Side-chain swaps in a nanobody designed against ribosomal protein bS16

The starting design was a nanobody (VHH) modelled across strands, loops and a helix of small ribosomal subunit protein bS16. No experiment stands behind the structures or binding outcomes described here; all are predictions.

Target: MAVKIRLKRMGAKKSPFYRIVVADSRSPRDGRFIETVGTYNPVAKPAEVKIDEELALKWLQTGAKPSDTVRNLFSSQGIMEKFHNAKQGK

Starting design: QVQLQESGGGLVQAGGSLRLSCAASGYPVEDYINGWYRQAPGKEREFVAAIFPGGLIFYADSVKGRFTISRDNAKNTVYLQMNSLKPEDTAVYYCAAIDIDDDDYDYWGQGTQVTVSS

This is the structural model for those sequences.
Amino acid sequence: MAVKIRLKRMGAKKSPFYRIVVADSRSPRDGRFIETVGTYNPVAKPAEVKIDEELALKWLQTGAKPSDTVRNLFSSQGIMEKFHNAKQGK
Amino acid sequence: QVQLQESGGGLVQAGGSLRLSCAASGYPVEDYINGWYRQAPGKEREFVAAIFPGGLIFYADSVKGRFTISRDNAKNTVYLQMNSLKPEDTAVYYCAAIDIDDDDYDYWGQGTQVTVSS
């Protein structure tokens, strides 16, 4: 199963809100996603990133491919470093 | 129609500085993720820096502390200030804009060459 982790905009342009979602790459773009692993609220002060780290790591470990934008958010939260360290060591 | 135009590249000695500009038209820069990528000969394009709606900023580890991304919403322009340049920074630098709804690279500039001599 080819699985991607991507951003999905949910708010209006003036008040954007984003979810970080896991989706099957074979599904239609506007169709179902498997689950939400986090959010990004750019209009919060300061801008707010919330990620379920355990869930994000689980999907990464199963081979899910994050977009560049999601990879940046994950890296800011230390998730990509933890994922990389887990693959190299036990 | 979204268009991006880079400028500010050139030849510089190691330790020097350059400022790249990316003039955008067709979209407000504050509504998109704007980023800089670079590609050295024989290598894949790599991420350099990004600025998100709401102002979050990200850098590749190789440029942290040396490069600064910024934007000027009034001029609809994104910048990359590059300090303490090294020969390994030599590459074609591209600016890009990503509409998060697609979460894909929708728009790219033509690229500007940066060459750092030792």

Numbering is sequential along each chain, not by an antibody scheme. The binder's CDR2 lay against target Y40, P42 and the helical face from T69 to S76, while its acidic CDR3 reached target R6, R9 and R29. Each design was compared with its parent, the best design so far. Swapped residues are always the binder's.

The first design, D102->K, replaced a CDR3 aspartate that formed a salt bridge with target R29. With this swap applied, predicted binding was reduced. No reliable pose emerged, possibly because the lysine put like charges together.

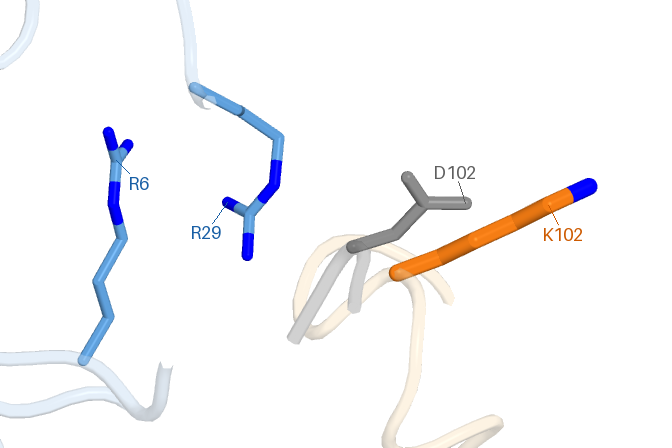
D102->K near target R6 and R29, with the old side chain gray, the new one orange and target residues blue. Throughout, dashed lines are the polar contacts of just the one model drawn; the text follows the consensus of the predictions, so the two can differ.

D103->E lengthened a CDR3 residue that lay against target R6, L7 and S67 and hydrogen-bonded to S67, T69 and the L7 backbone. It appeared to improve modelled binding and was kept. The glutamate only grazed target R6, but binder Y32 now met target R9, and binder I33 met target Y18. Any benefit may therefore have been indirect.

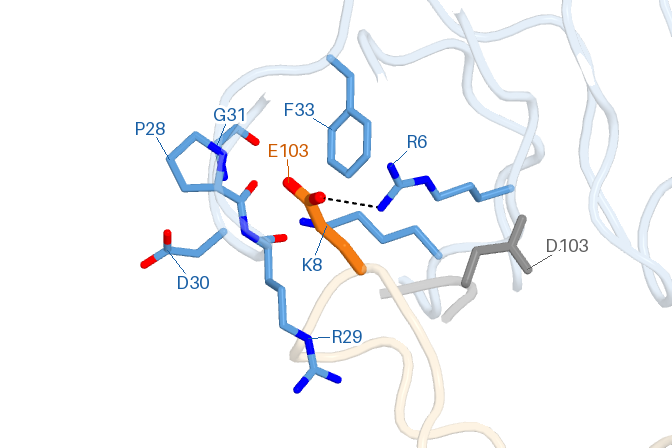
D103->E, with the old binder overlaid on the new pose, near target R6, K8 and R29.

I100->L/D106->K changed CDR3 residues in marginal contact, the isoleucine with target L7, K8 and R9 and the aspartate with target R29. Taken together, the swaps were predicted to favor binding, and both were retained. In a shifted pose, L100 packed against target Y18 and Y40, and K106 paired with target D68. Binder D101 regained a salt bridge to target R9, although the recent Y32 and I33 contacts and binder Y37's hydrogen bond to target D68 were lost. Either packing or charge pairing could have been responsible.

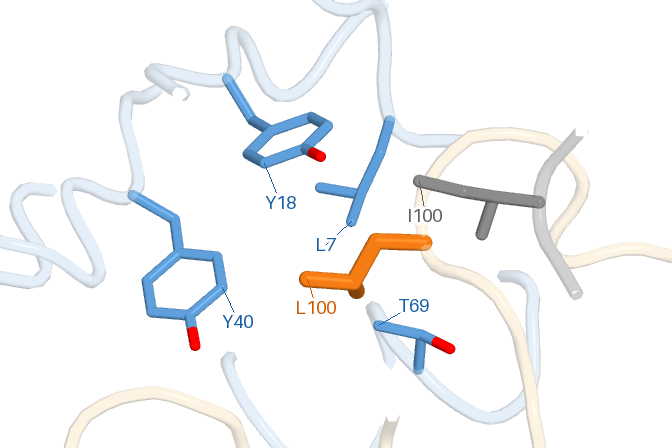
I100->L, with the old binder overlaid on the new pose, near target L7, Y18, Y40 and T69.

G54->I/E103->D enlarged a CDR2 glycine that skimmed target P42 and A47 and shortened the glutamate, by now hydrogen-bonded to target S67, T69 and the L7 backbone. With both applied, computed binding was greatly reduced, and the binder could not be placed reliably. Aspartate had made those bonds in the starting design, so crowding at position 54 is plausible, though it was not tested alone.

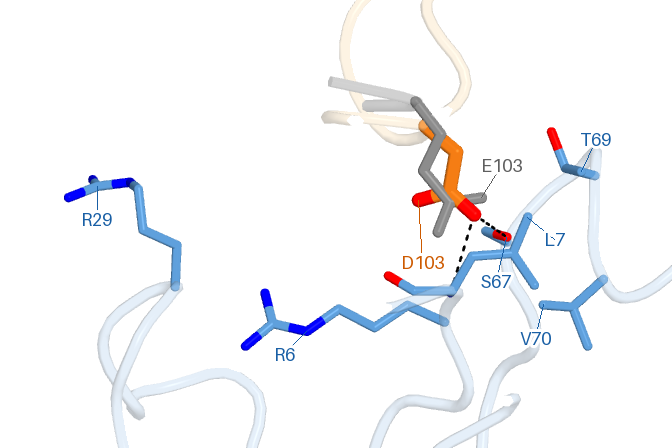
E103->D among target R6, L7, S67 and T69.

L56->Q placed an amide where a CDR2 leucine rested on target A47. It appeared to impair predicted binding severely. The glutamine touched target A47 and hydrogen-bonded to Y40, but binder P53 lost its backbone bond to that tyrosine. This was probably a poor exchange, despite a new salt bridge from binder D104 to target K4.

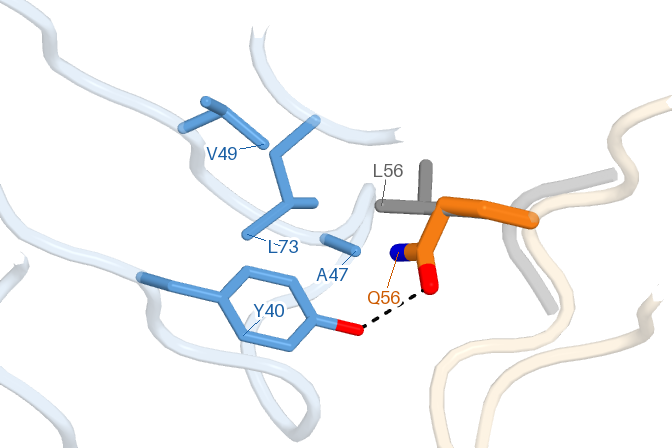
L56->Q beside target Y40, A47, V49 and L73.

I33->Y introduced an aromatic ring where CDR1 touched target T69. Taken on its own, it appeared to favor modelled binding, and it joined the parent. The tyrosine kept that contact, while binder I98 gained target T69 and binder L100 gained L7 and T69, suggesting that the ring helped seat CDR3.

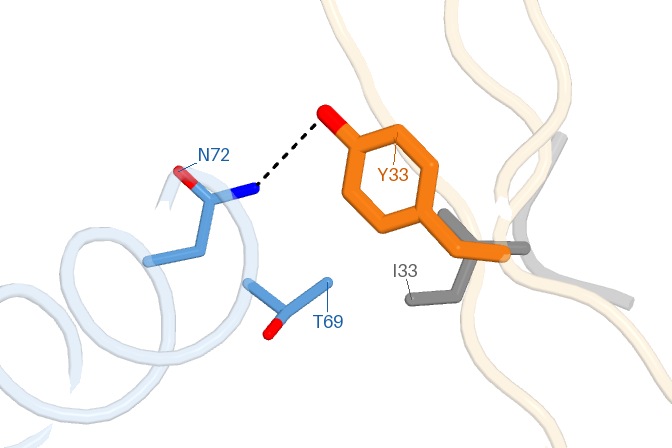
I33->Y beside target T69 and N72.

Y33->P/F52->N replaced that tyrosine, on target T69, and a CDR2 phenylalanine spanning target Y40, T69, N72 and L73. With these swaps applied, expected binding fell sharply, leaving no dependable pose. Proline may have distorted CDR1, or asparagine may have been too small and polar for the patch.

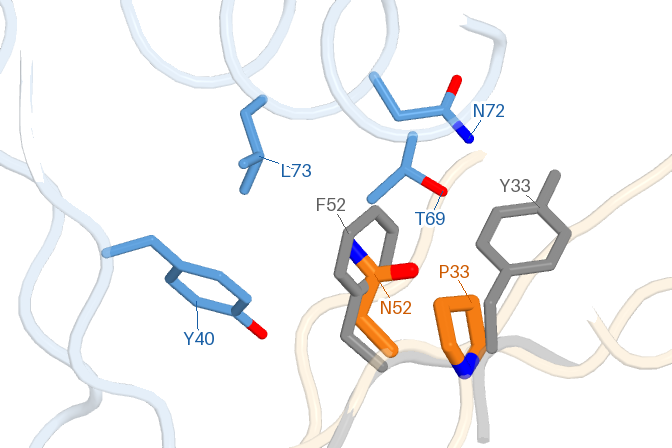
Y33->P/F52->N facing target Y40, T69, N72 and L73.

Y33->L/L100->I exchanged the same tyrosine along with the leucine contacting target L7, Y18 and T69. The pair appeared to impair computed binding greatly. Both positions kept their partners, L33 adding target N72 and I100 adding Y40, but binder F52 left target T69 and binder L56 left Y40 and A47. Looser CDR2 packing may have outweighed the gains.

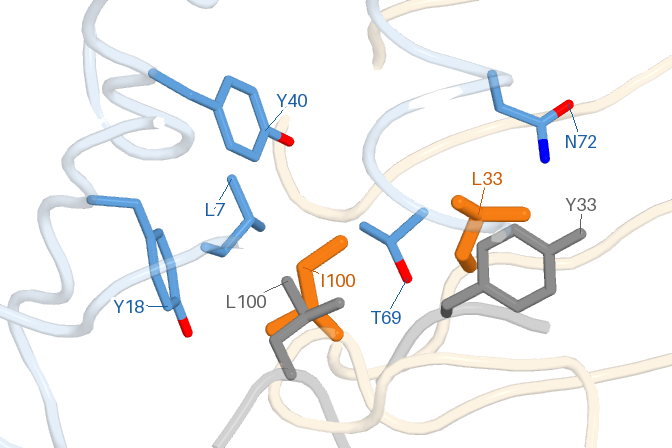
Y33->L/L100->I with target L7, Y18, Y40, T69 and N72.

F52->L/G55->D trimmed the residue covering target Y40, T69, N72 and L73 and replaced a glycine with no stable partner. Taken as a pair, the swaps favored predicted binding and were carried forward. L52 kept target T69 and L73, while D55 made no lasting contact. Binder Y33, P53 and E103 gained packing against target D68, P42 and S67, respectively, perhaps because a smaller residue let them settle closer, although neither swap was isolated.

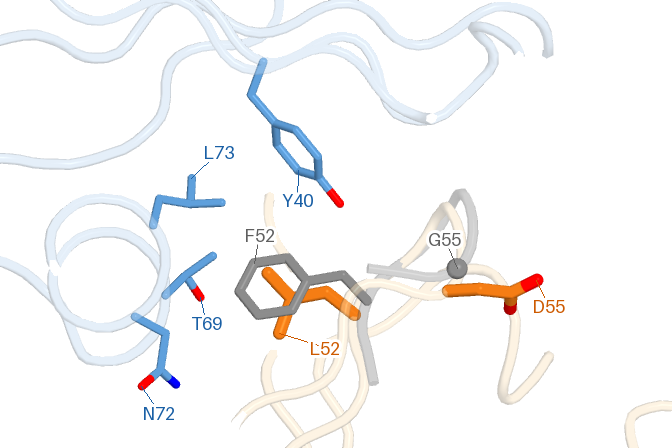
F52->L/G55->D with target Y40, T69, N72 and L73.

L56->P altered the leucine lying against target Y40 and A47. With it applied, modelled binding was reduced. Proline touched target A47 and L73 but not Y40, and binder P53 and D104 lost their contacts with target P42 and K4, respectively. Its constrained backbone may have reshaped CDR2.

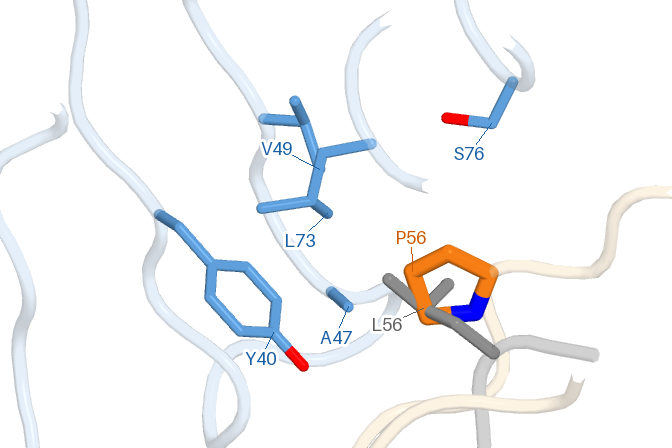
L56->P near target Y40, A47 and L73.

L52->I moved the branch point of the side chain touching target T69 and L73. It was predicted to improve binding and was adopted. Isoleucine met target Y40 and T69, and binder F58 took up L73. Target N72 gained a hydrogen bond from binder Y33 and packing from framework F47, suggesting a better fit along the helix.

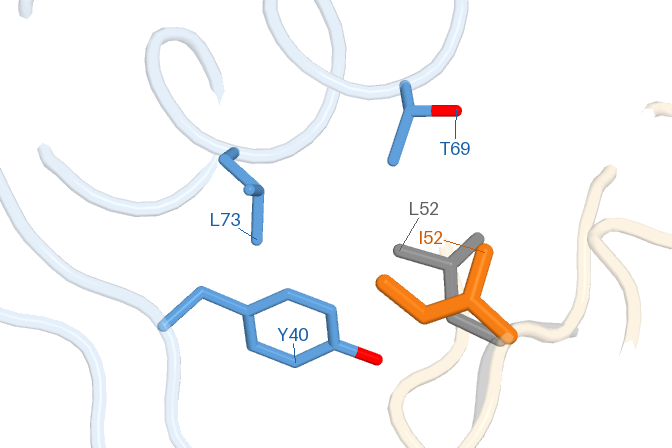
L52->I against target Y40, T69 and L73.

P53->Y/D102->V replaced a proline that rested on target P42 and bonded through its backbone to Y40, plus the aspartate against target R29. Taken together, they appeared to disfavor computed binding strongly. Those contacts survived, and Y53 also reached target P16 and V43, but binder I52 left target T69. Lost loop rigidity or lost charge could have contributed.

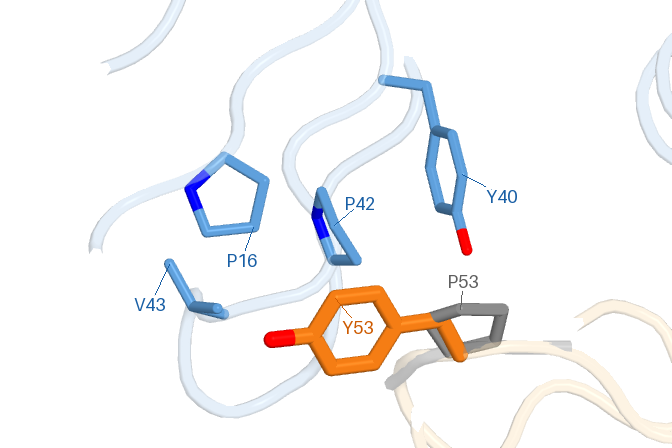
P53->Y beside target P16, Y40, P42 and V43.

P53->A/E103->L changed the same proline and the glutamate bonded to target S67, T69 and the L7 backbone. With both applied, predicted binding was much reduced. Alanine preserved the proline's contacts, whereas leucine, whose side chain cannot hydrogen-bond, touched only target R6. Losing the polar network was probably costly, but the proline's share cannot be separated.

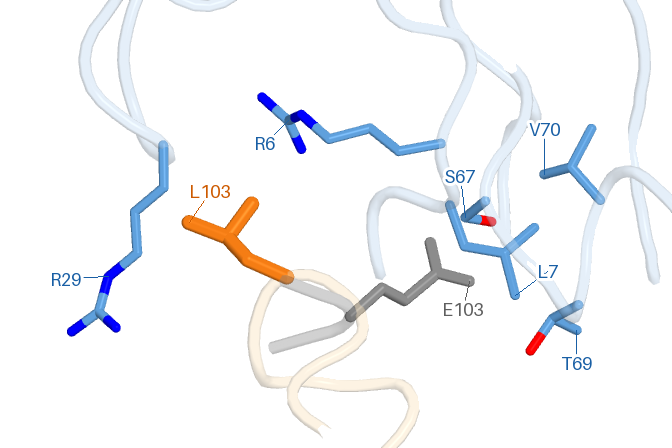
E103->L among target R6, L7, S67 and T69.

P53->E changed only the proline at target Y40 and P42. It appeared to impair modelled binding greatly. Glutamate kept those partners, reached target P16 and hydrogen-bonded to Y18, while binder I52 lost target T69. Every design lacking this proline kept its contacts yet fared poorly, suggesting that its rigidity mattered.

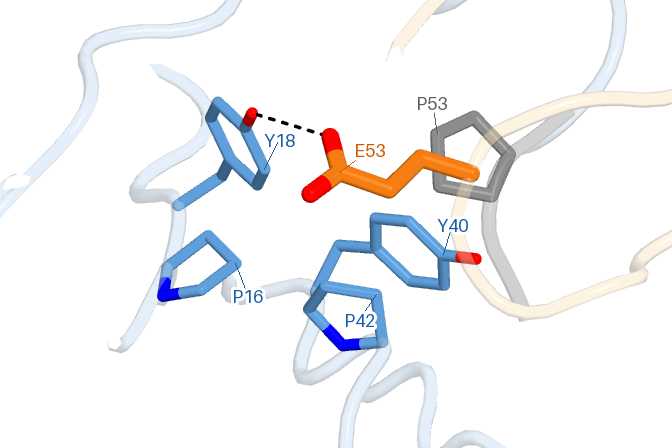
P53->E beside target P16, Y18, Y40 and P42.

D101->Y replaced an aspartate with a salt bridge to target R9 and a backbone bond to R29. Taken on its own, it was predicted to be roughly binding-neutral, and the parent was retained. Tyrosine kept the backbone bond and lay against both arginines, which may have offset the lost charge pair.

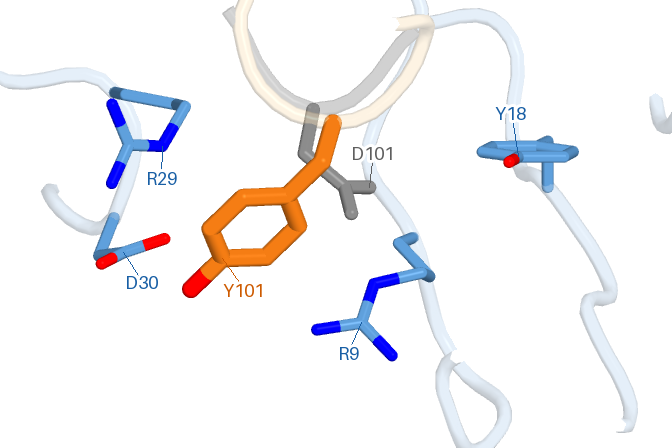
D101->Y near target R9, Y18, R29 and D30.

L56->E/F58->Y added polarity where leucine met target Y40 and A47 and phenylalanine met target N72, L73 and S76. With these applied, expected binding dropped steeply. E56 instead hydrogen-bonded to target S76, Y58 moved to S75, and binder Y33 and F47 lost target N72. This surface seems to prefer nonpolar partners, consistent with L56->Q.

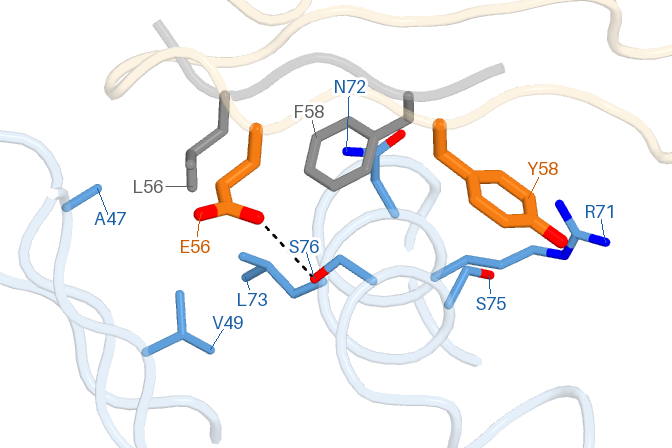
L56->E/F58->Y near target A47, N72, L73, S75 and S76.

A50->T enlarged a CDR2 alanine that just brushed target N72. It appeared to impair predicted binding. Threonine made similarly faint contact, while binder Y33 and F47 lost target N72 and binder I52 lost T69, possibly because the added bulk displaced them.

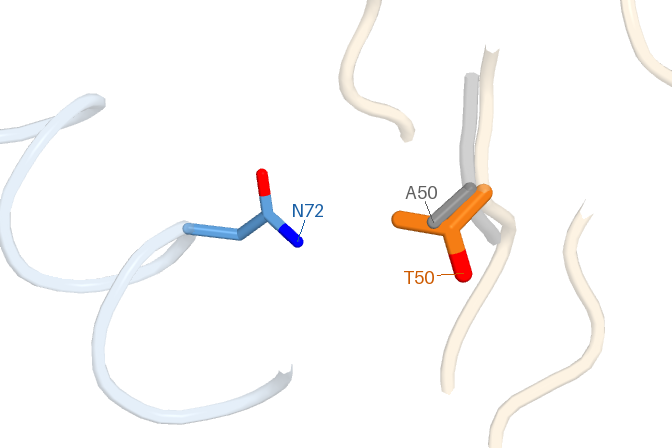
A50->T beside target N72.

The best design overall carried I33->Y/F52->I/G55->D/I100->L/D103->E/D106->K. Its interface was modelled with confidence, and it was predicted to bind far better than the starting design.

Final design: QVQLQESGGGLVQAGGSLRLSCAASGYPVEDYYNGWYRQAPGKEREFVAAIIPGDLIFYADSVKGRFTISRDNAKNTVYLQMNSLKPEDTAVYYCAAIDLDDEDYKYWGQGTQVTVSS

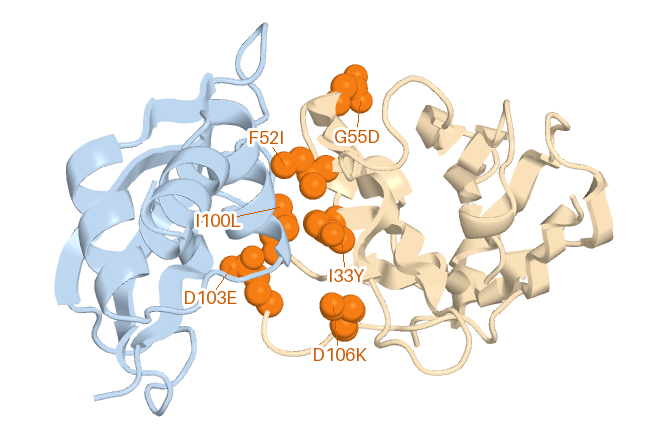
The final complex, with the target pale blue, the binder pale orange and side chains that differ from the start as orange spheres.

The predictions favor a binder that covers target Y40, A47 and the T69 to S76 helical face with well-fitted, largely nonpolar side chains: tyrosine at 33, isoleucine at 52, leucine at 56 and phenylalanine at 58. They also favor a small residue at 50, proline at 53 against target P42, and leucine at 100 against target L7 and Y18. Around this core they prefer complementary polar groups, with binder E103 bonding to target S67, T69 and the L7 backbone, binder D102 and D104 facing target R29 and K4, and binder K106 pairing with target D68. Position 101 accepts aspartate or tyrosine.

They disfavor a positive charge at 102, polar residues or proline at 56, extra bulk at 50 and replacement of binder P53. Less certainly, since the evidence comes from paired swaps, they argue against losing the ring at 33, adding polarity at 52 or 58, enlarging 54 or making 103 nonpolar.